Nanobody substitutions against a Eubacteriales anti-sigma factor antagonist

The target is an anti-sigma factor antagonist from Eubacteriales, possibly a single domain of the full protein. The site combines its acidic C-terminal helix and chain end with neighbouring strands and loops.

Target sequence: MRYCHVRNRCLVIRLPGEIDHCQAEAIREECEIMFMKAIIQDVIFDFTAVNFMDSSGIGLILGRLRQVSPIGGNVYLFGGSPSMRKMWEMSGILGKVTVLDTVEEMKEVYE

The binder is a 113-residue nanobody, numbered sequentially along the chain and not by an antibody scheme.

Starting sequence: QVQLQESGGGLVQPGGSLRLSCAASGTISNRPRMGWYRQAPGKERELVASIHRYGNTKYAESVEGRFTISRDNVKNTLYLQMNSLKPEDTAMYYCRDLFAKSWGQGTQVTVSS

Predicted starting complex, target first:
Amino acid sequence: MRYCHVRNRCLVIRLPGEIDHCQAEAIREECEIMFMKAIIQDVIFDFTAVNFMDSSGIGLILGRLRQVSPIGGNVYLFGGSPSMRKMWEMSGILGKVTVLDTVEEMKEVYE
Amino acid sequence: QVQLQESGGGLVQPGGSLRLSCAASGTISNRPRMGWYRQAPGKERELVASIHRYGNTKYAESVEGRFTISRDNVKNTLYLQMNSLKPEDTAMYYCRDLFAKSWGQGTQVTVSS
């Protein structure tokens, strides 16, 4: 998988530098495959490489929330530039997801 | 922001038992790992026990077999059952998310005859 990797019960999605409708669809397709192949309770979106994201990226995050929330799972956002963190705030998703600031925090999610 | 309040400490004789509680003002289910720490006078704080939301536990070697950590996500409460208490367990006990930046007031445990 290019974007999606499973560690324990956690799906880690390593996002590309730019996320538009085409990239979001490619990532969504990989997520669907991984949810069929593995037991996934939590999802981490790794924003380390992200320079740009349009609204389709927010939709990608919300879609994973719908997949895991019914089974008590959580969605986490890791990293992200100051401008990306402002987009998260302005989109209203911060009340629904958990932000991780360090690699140590991220590793604790899937241990 | 979740607020944590420790309780259940007290004075107990060696060999006795106490159960500490940590009540949260909000959900703890999204905190991957939570733990109990302690600090004796003149010593550094140390991790006593931790529990992952998937159920995995870790214990300090000095308390393993005697202490049990548990987590109730419905009540948003973290517990520490302390059995076979020893004078060296005397300390202020704190609960927290492992990466939280501030400490609460804690609950005092004193083991003395």

All structures and binding effects here come from computer prediction, not experiment. Each mutant is made from, and compared with, the baseline, meaning the best design so far. Substitutions always refer to the binder.

The first mutant combines P32F in CDR1 with H52N in CDR2. Pro32 rests on target Glu108 and Val109, while His52 hydrogen-bonds to the Glu108 backbone and lies against Glu111. Predicted affinity is essentially unchanged, and the baseline stays. Phe32 lies on target Thr98, Asn52 bonds to the Glu111 backbone, and binder Asn56 gains a bond to target Asn8. Binder Asn30 loses its bonds to target Tyr76 and Thr98, so gains and losses may cancel.

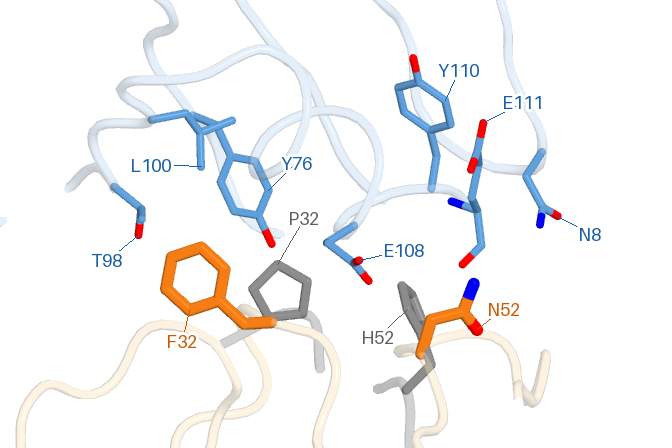
P32F and H52N with target Thr98, Glu108 and Glu111; in close-ups, old side chains are gray, new ones orange and target residues blue. Dashes in these pictures mark polar contacts in a single prediction; the discussion ignores those that don't recur across predictions.

Y54F and N56S both alter CDR2. Tyr54 packs against target Asn8, Arg9 and Asp42 and hydrogen-bonds to Asp42, whereas Asn56 only grazes Glu111. The pair is predicted to diminish binding. The model finds no reliable placement, and the loss cannot be assigned to either the missing hydroxyl or the shorter side chain at 56.

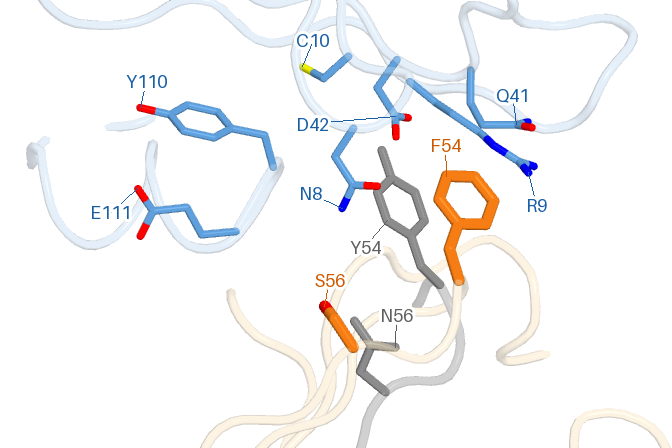
Y54F and N56S with target Asn8, Arg9, Asp42 and Glu111.

Y54M replaces the same tyrosine, and its bond to target Asp42, with a flexible nonpolar chain. This mutant scores level with the baseline and is not kept. Met54 still touches target Asn8 and Arg9, but the nanobody shifts. Binder Lys58 gains a salt bridge to Glu108 and Phe99 reaches Tyr76, while Asn30 and His52 lose hydrogen bonds. The tyrosine appears dispensable when other contacts compensate.

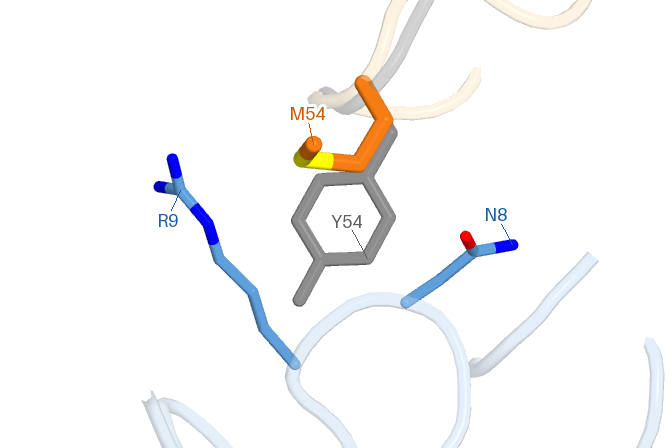
Y54M with target Asn8 and Arg9, the old binder laid onto the new pose.

R33F puts an aromatic ring in place of a CDR1 arginine that forms salt bridges with target Glu108 and Glu111. Predicted affinity decreases, and the pose becomes uncertain. A neutral ring cannot pair with carboxylates, which probably makes it a poor match for this acidic patch.

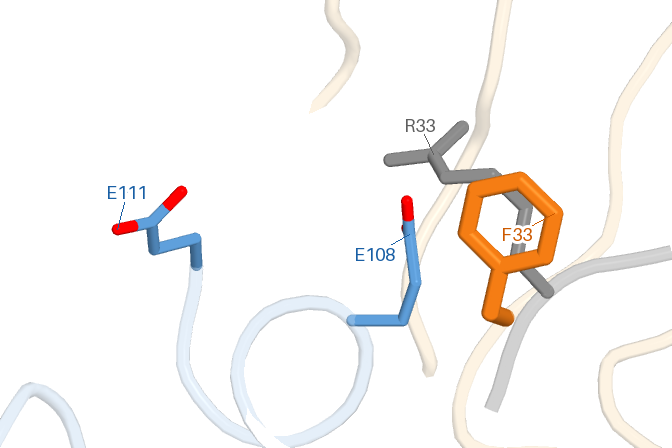
R33F with target Glu108 and Glu111.

K58W changes a CDR2 lysine that has no consistent contact with the target. The mutant scores below the baseline and has no dependable pose. Contacts do not explain this, though losing a positive charge near an acidic surface could matter.

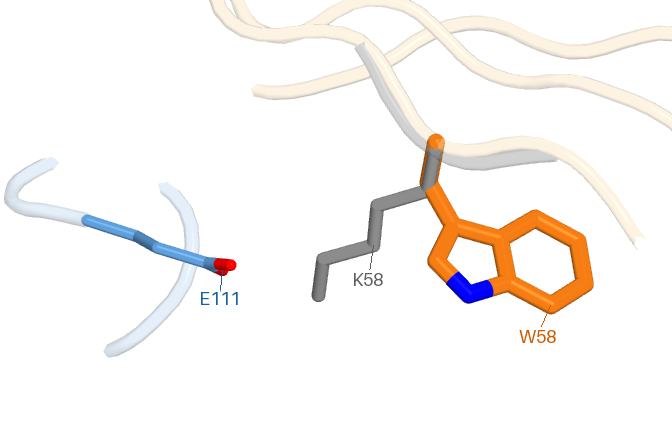
K58W with target Glu111, the mutant laid onto the earlier pose.

P32L comes together with R53Q. Pro32 sits on target Glu108 and Val109, and Arg53 in CDR2 makes a salt bridge to Asp42 and a hydrogen bond to the Gly72 backbone. Together they are predicted to diminish binding, with no clear docking arrangement. Glutamine cannot supply the charge pairing and leucine lacks proline's rigidity, so either could be responsible.

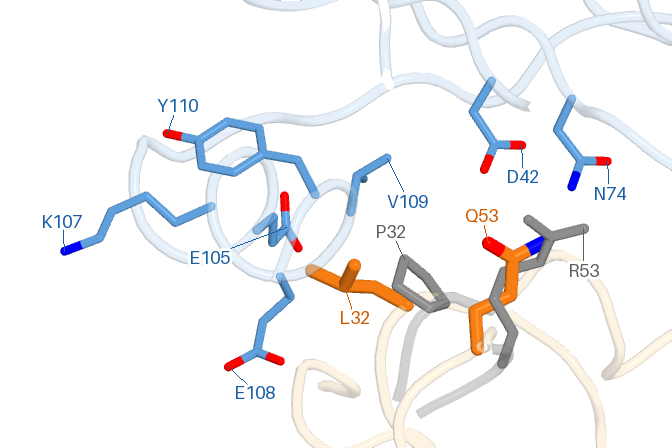
P32L and R53Q with target Asp42, Glu108 and Val109, the mutant laid onto the earlier pose.

R53L alone exchanges the arginine that links target Asp42 and Gly72 for a hydrocarbon side chain. Predicted affinity decreases, and the model cannot place the binder with confidence. Leucine can make neither polar interaction, suggesting that this spot needs a long, charged hydrogen-bond donor.

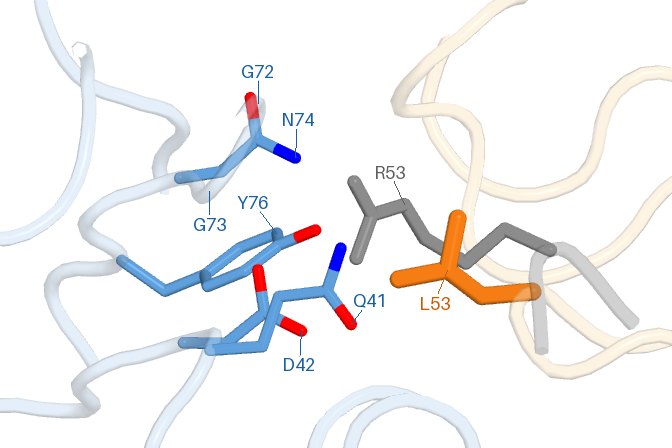
R53L with target Asp42 and Gly72, the mutant laid onto the earlier pose.

Y54H and N56Y shrink the ring lying on target Asn8, Arg9 and Asp42 and enlarge the residue that brushes Glu111. This mutant scores far below the baseline. No settled pose emerges; crowding of the target's chain end by Tyr56 is one possibility, but the two effects are not separated.

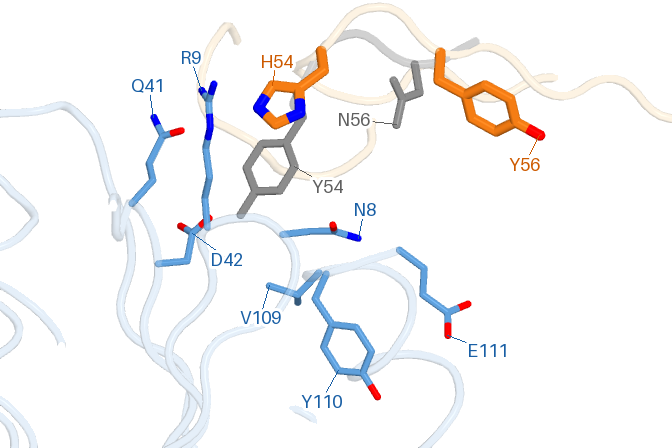
Y54H and N56Y with target Asn8, Arg9, Asp42 and Glu111.

Y54W offers a larger ring to the tyrosine's partners, target Asn8, Arg9 and Asp42. It is predicted to diminish binding and leaves the pose unresolved. Since methionine is tolerated, the rigid indole may simply be hard to accommodate here.

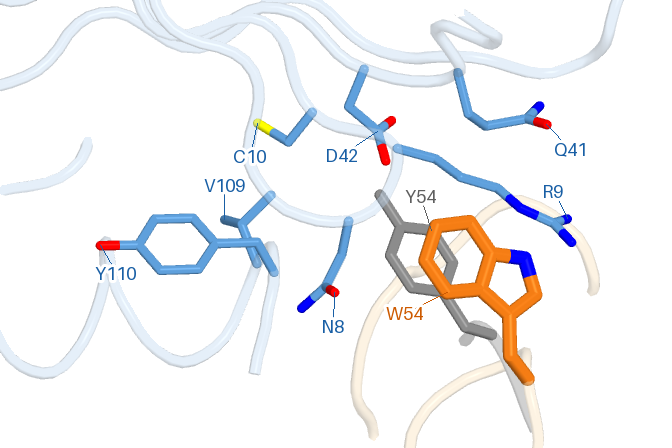
Y54W with target Asn8, Arg9 and Asp42.

N30V and R33M make two CDR1 positions nonpolar. Asn30 hydrogen-bonds to target Thr98 and, through a backbone bond, to Tyr76, while Arg33 pairs with Glu108 and Glu111. The mutant scores below the baseline, without a trustworthy pose. Loss of the arginine's charge would fit the R33F result, although the valine's share is unknown.

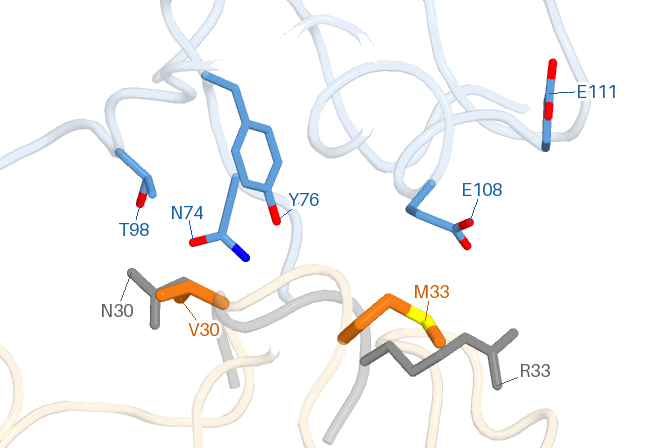
N30V and R33M with target Tyr76, Thr98, Glu108 and Glu111.

P32R brings a positive charge to the position where proline contacts target Glu108 and Val109. Predicted affinity decreases, and no firm placement is found. Despite the nearby glutamates, a compact residue that restrains the loop may serve better than a long, charged one.

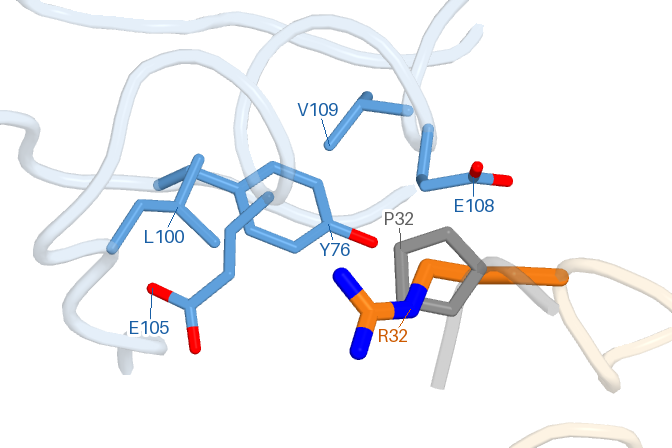
P32R with target Glu105, Glu108 and Val109.

H52N is now made by itself, replacing the histidine that bonds to the target's Glu108 backbone and touches Glu111. It is predicted to boost binding and becomes the baseline. Asn52 bonds to the Glu111 backbone, binder Arg33 gains a bond to the Glu108 backbone, and Arg53 meets Gln41. Binder Asn30 trades its Tyr76 and Thr98 bonds for a backbone bond to Asn74. The smaller amide probably fits the target's chain end better, and P32F seems to have masked that benefit earlier.

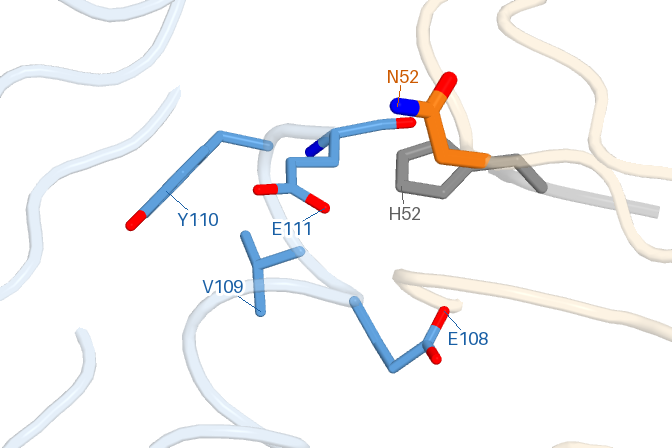
H52N with target Glu108, Val109, Tyr110 and Glu111.

T27R and Y54V are added to this baseline. Thr27 in CDR1 has no lasting target contact, while Tyr54 now touches target Asn8, Arg9, Cys10, Gln41 and Tyr110 and bonds to Asp42. Predicted affinity increases, and both substitutions are carried forward. In a shifted pose, Arg27 hydrogen-bonds to target Asn74 and Val54 packs only on Tyr110. Binder Asn30 returns to its Tyr76 and Thr98 bonds and Pro32 reaches Glu105, while Arg33 loses its bonds to the target backbone. The arginine's reach, the room freed by valine, or both may allow a better seating.

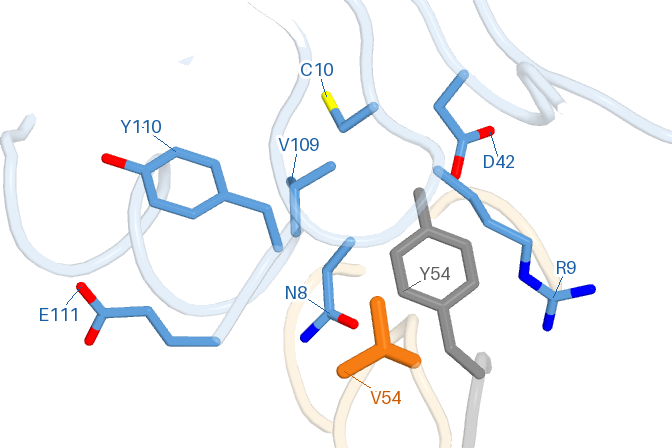
Y54V with target Asn8, Arg9, Asp42 and Tyr110.

R31N and N56L alter one residue in each of CDR1 and CDR2. Arg31 only skims target Thr98, and Asn56 by now hydrogen-bonds to the Glu111 backbone. The mutant scores far below the baseline and lacks a credible pose. Leucine's side chain cannot form that bond, and removing Arg31 costs a positive charge; either may contribute.

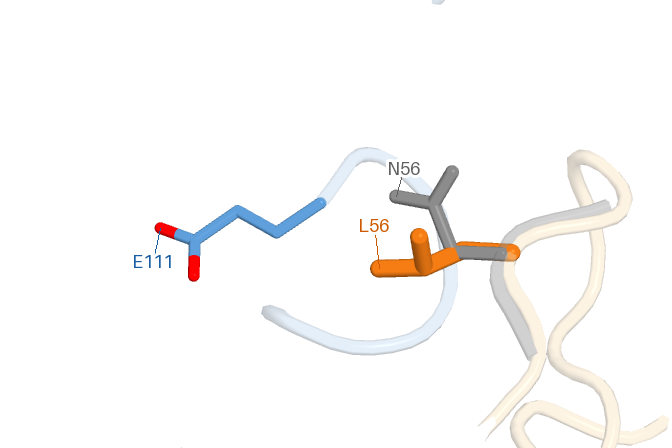
N56L with target Glu111, the mutant laid onto the earlier pose.

N52R and F99K introduce two basic residues. Asn52 at this stage bonds to target Glu108 and to the backbone of both Glu108 and Glu111, while Phe99 in CDR3 lies across Glu104, Glu105 and Glu108. Predicted affinity decreases sharply, with no convincing pose. Added charge apparently cannot make up for losing the compact amide, the ring's flat packing surface, or both.

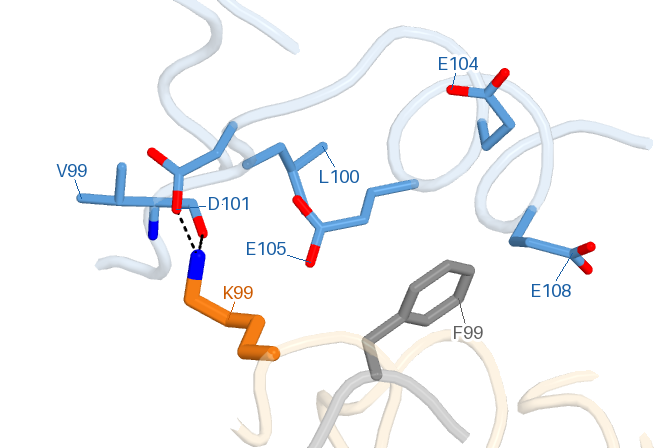
F99K with target Glu104, Glu105 and Glu108.

I28L and N30I change two CDR1 residues. Ile28 makes no regular target contact, and Asn30 packs on target Asn74 and bonds to Tyr76 and Thr98. The pair is predicted to boost binding and is kept. Leu28 still makes no regular contact. Ile30 retains the Asn74 packing and the backbone bond to Tyr76, so the Thr98 bond appears unnecessary. Binder Arg27 moves its bond from Asn74 to the Gly72 backbone. Isoleucine may suit the strand surface, though leucine could also help by shaping the loop.

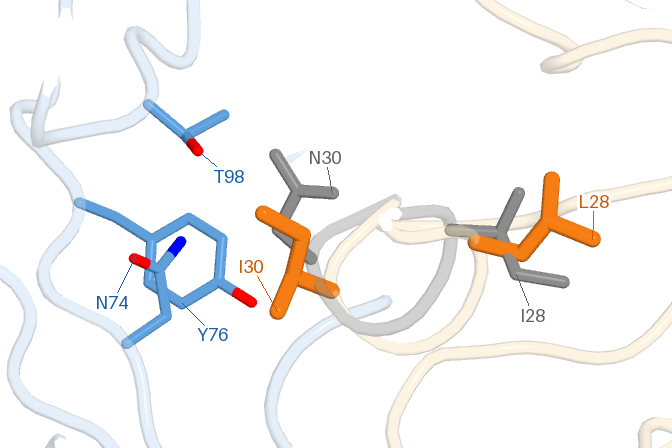
I28L and N30I with target Asn74, Tyr76 and Thr98.

This mutant is the best design overall, carrying T27R, I28L, N30I, H52N and Y54V. It scores far above the starting nanobody for predicted binding, and its interface is modelled with confidence.

Final sequence: QVQLQESGGGLVQPGGSLRLSCAASGRLSIRPRMGWYRQAPGKERELVASINRVGNTKYAESVEGRFTISRDNVKNTLYLQMNSLKPEDTAMYYCRDLFAKSWGQGTQVTVSS

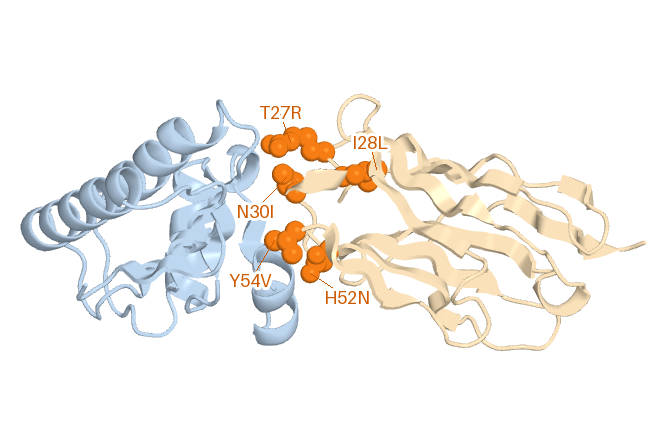
The final complex, with the target pale blue, the binder pale orange and the side chains that differ from the start as orange spheres.

Against this target, the predictions favor arginine at binder positions 33 and 53, paired with target Glu108 and Asp42. They favor small amides at 52 and 56 to hydrogen-bond to the backbone at the target's C-terminus. The helix is covered by binder Pro32, on Glu105 and Val109, and by the ring of Phe99, across the glutamates. Binder Val54 against Tyr110, Ile30 against Asn74 and Arg27 reaching Gly72 complete the interface, although each was gained as part of a pair.

The predictions argue against removing the charge at 33 or 53, placing tryptophan at 54 or 58, and, on evidence from paired substitutions only, putting a large hydrophobic residue at 56. They also discourage adding basic residues merely because the helix is acidic: arginine at 32 and the basic pair at 52 and 99 both lower predicted affinity.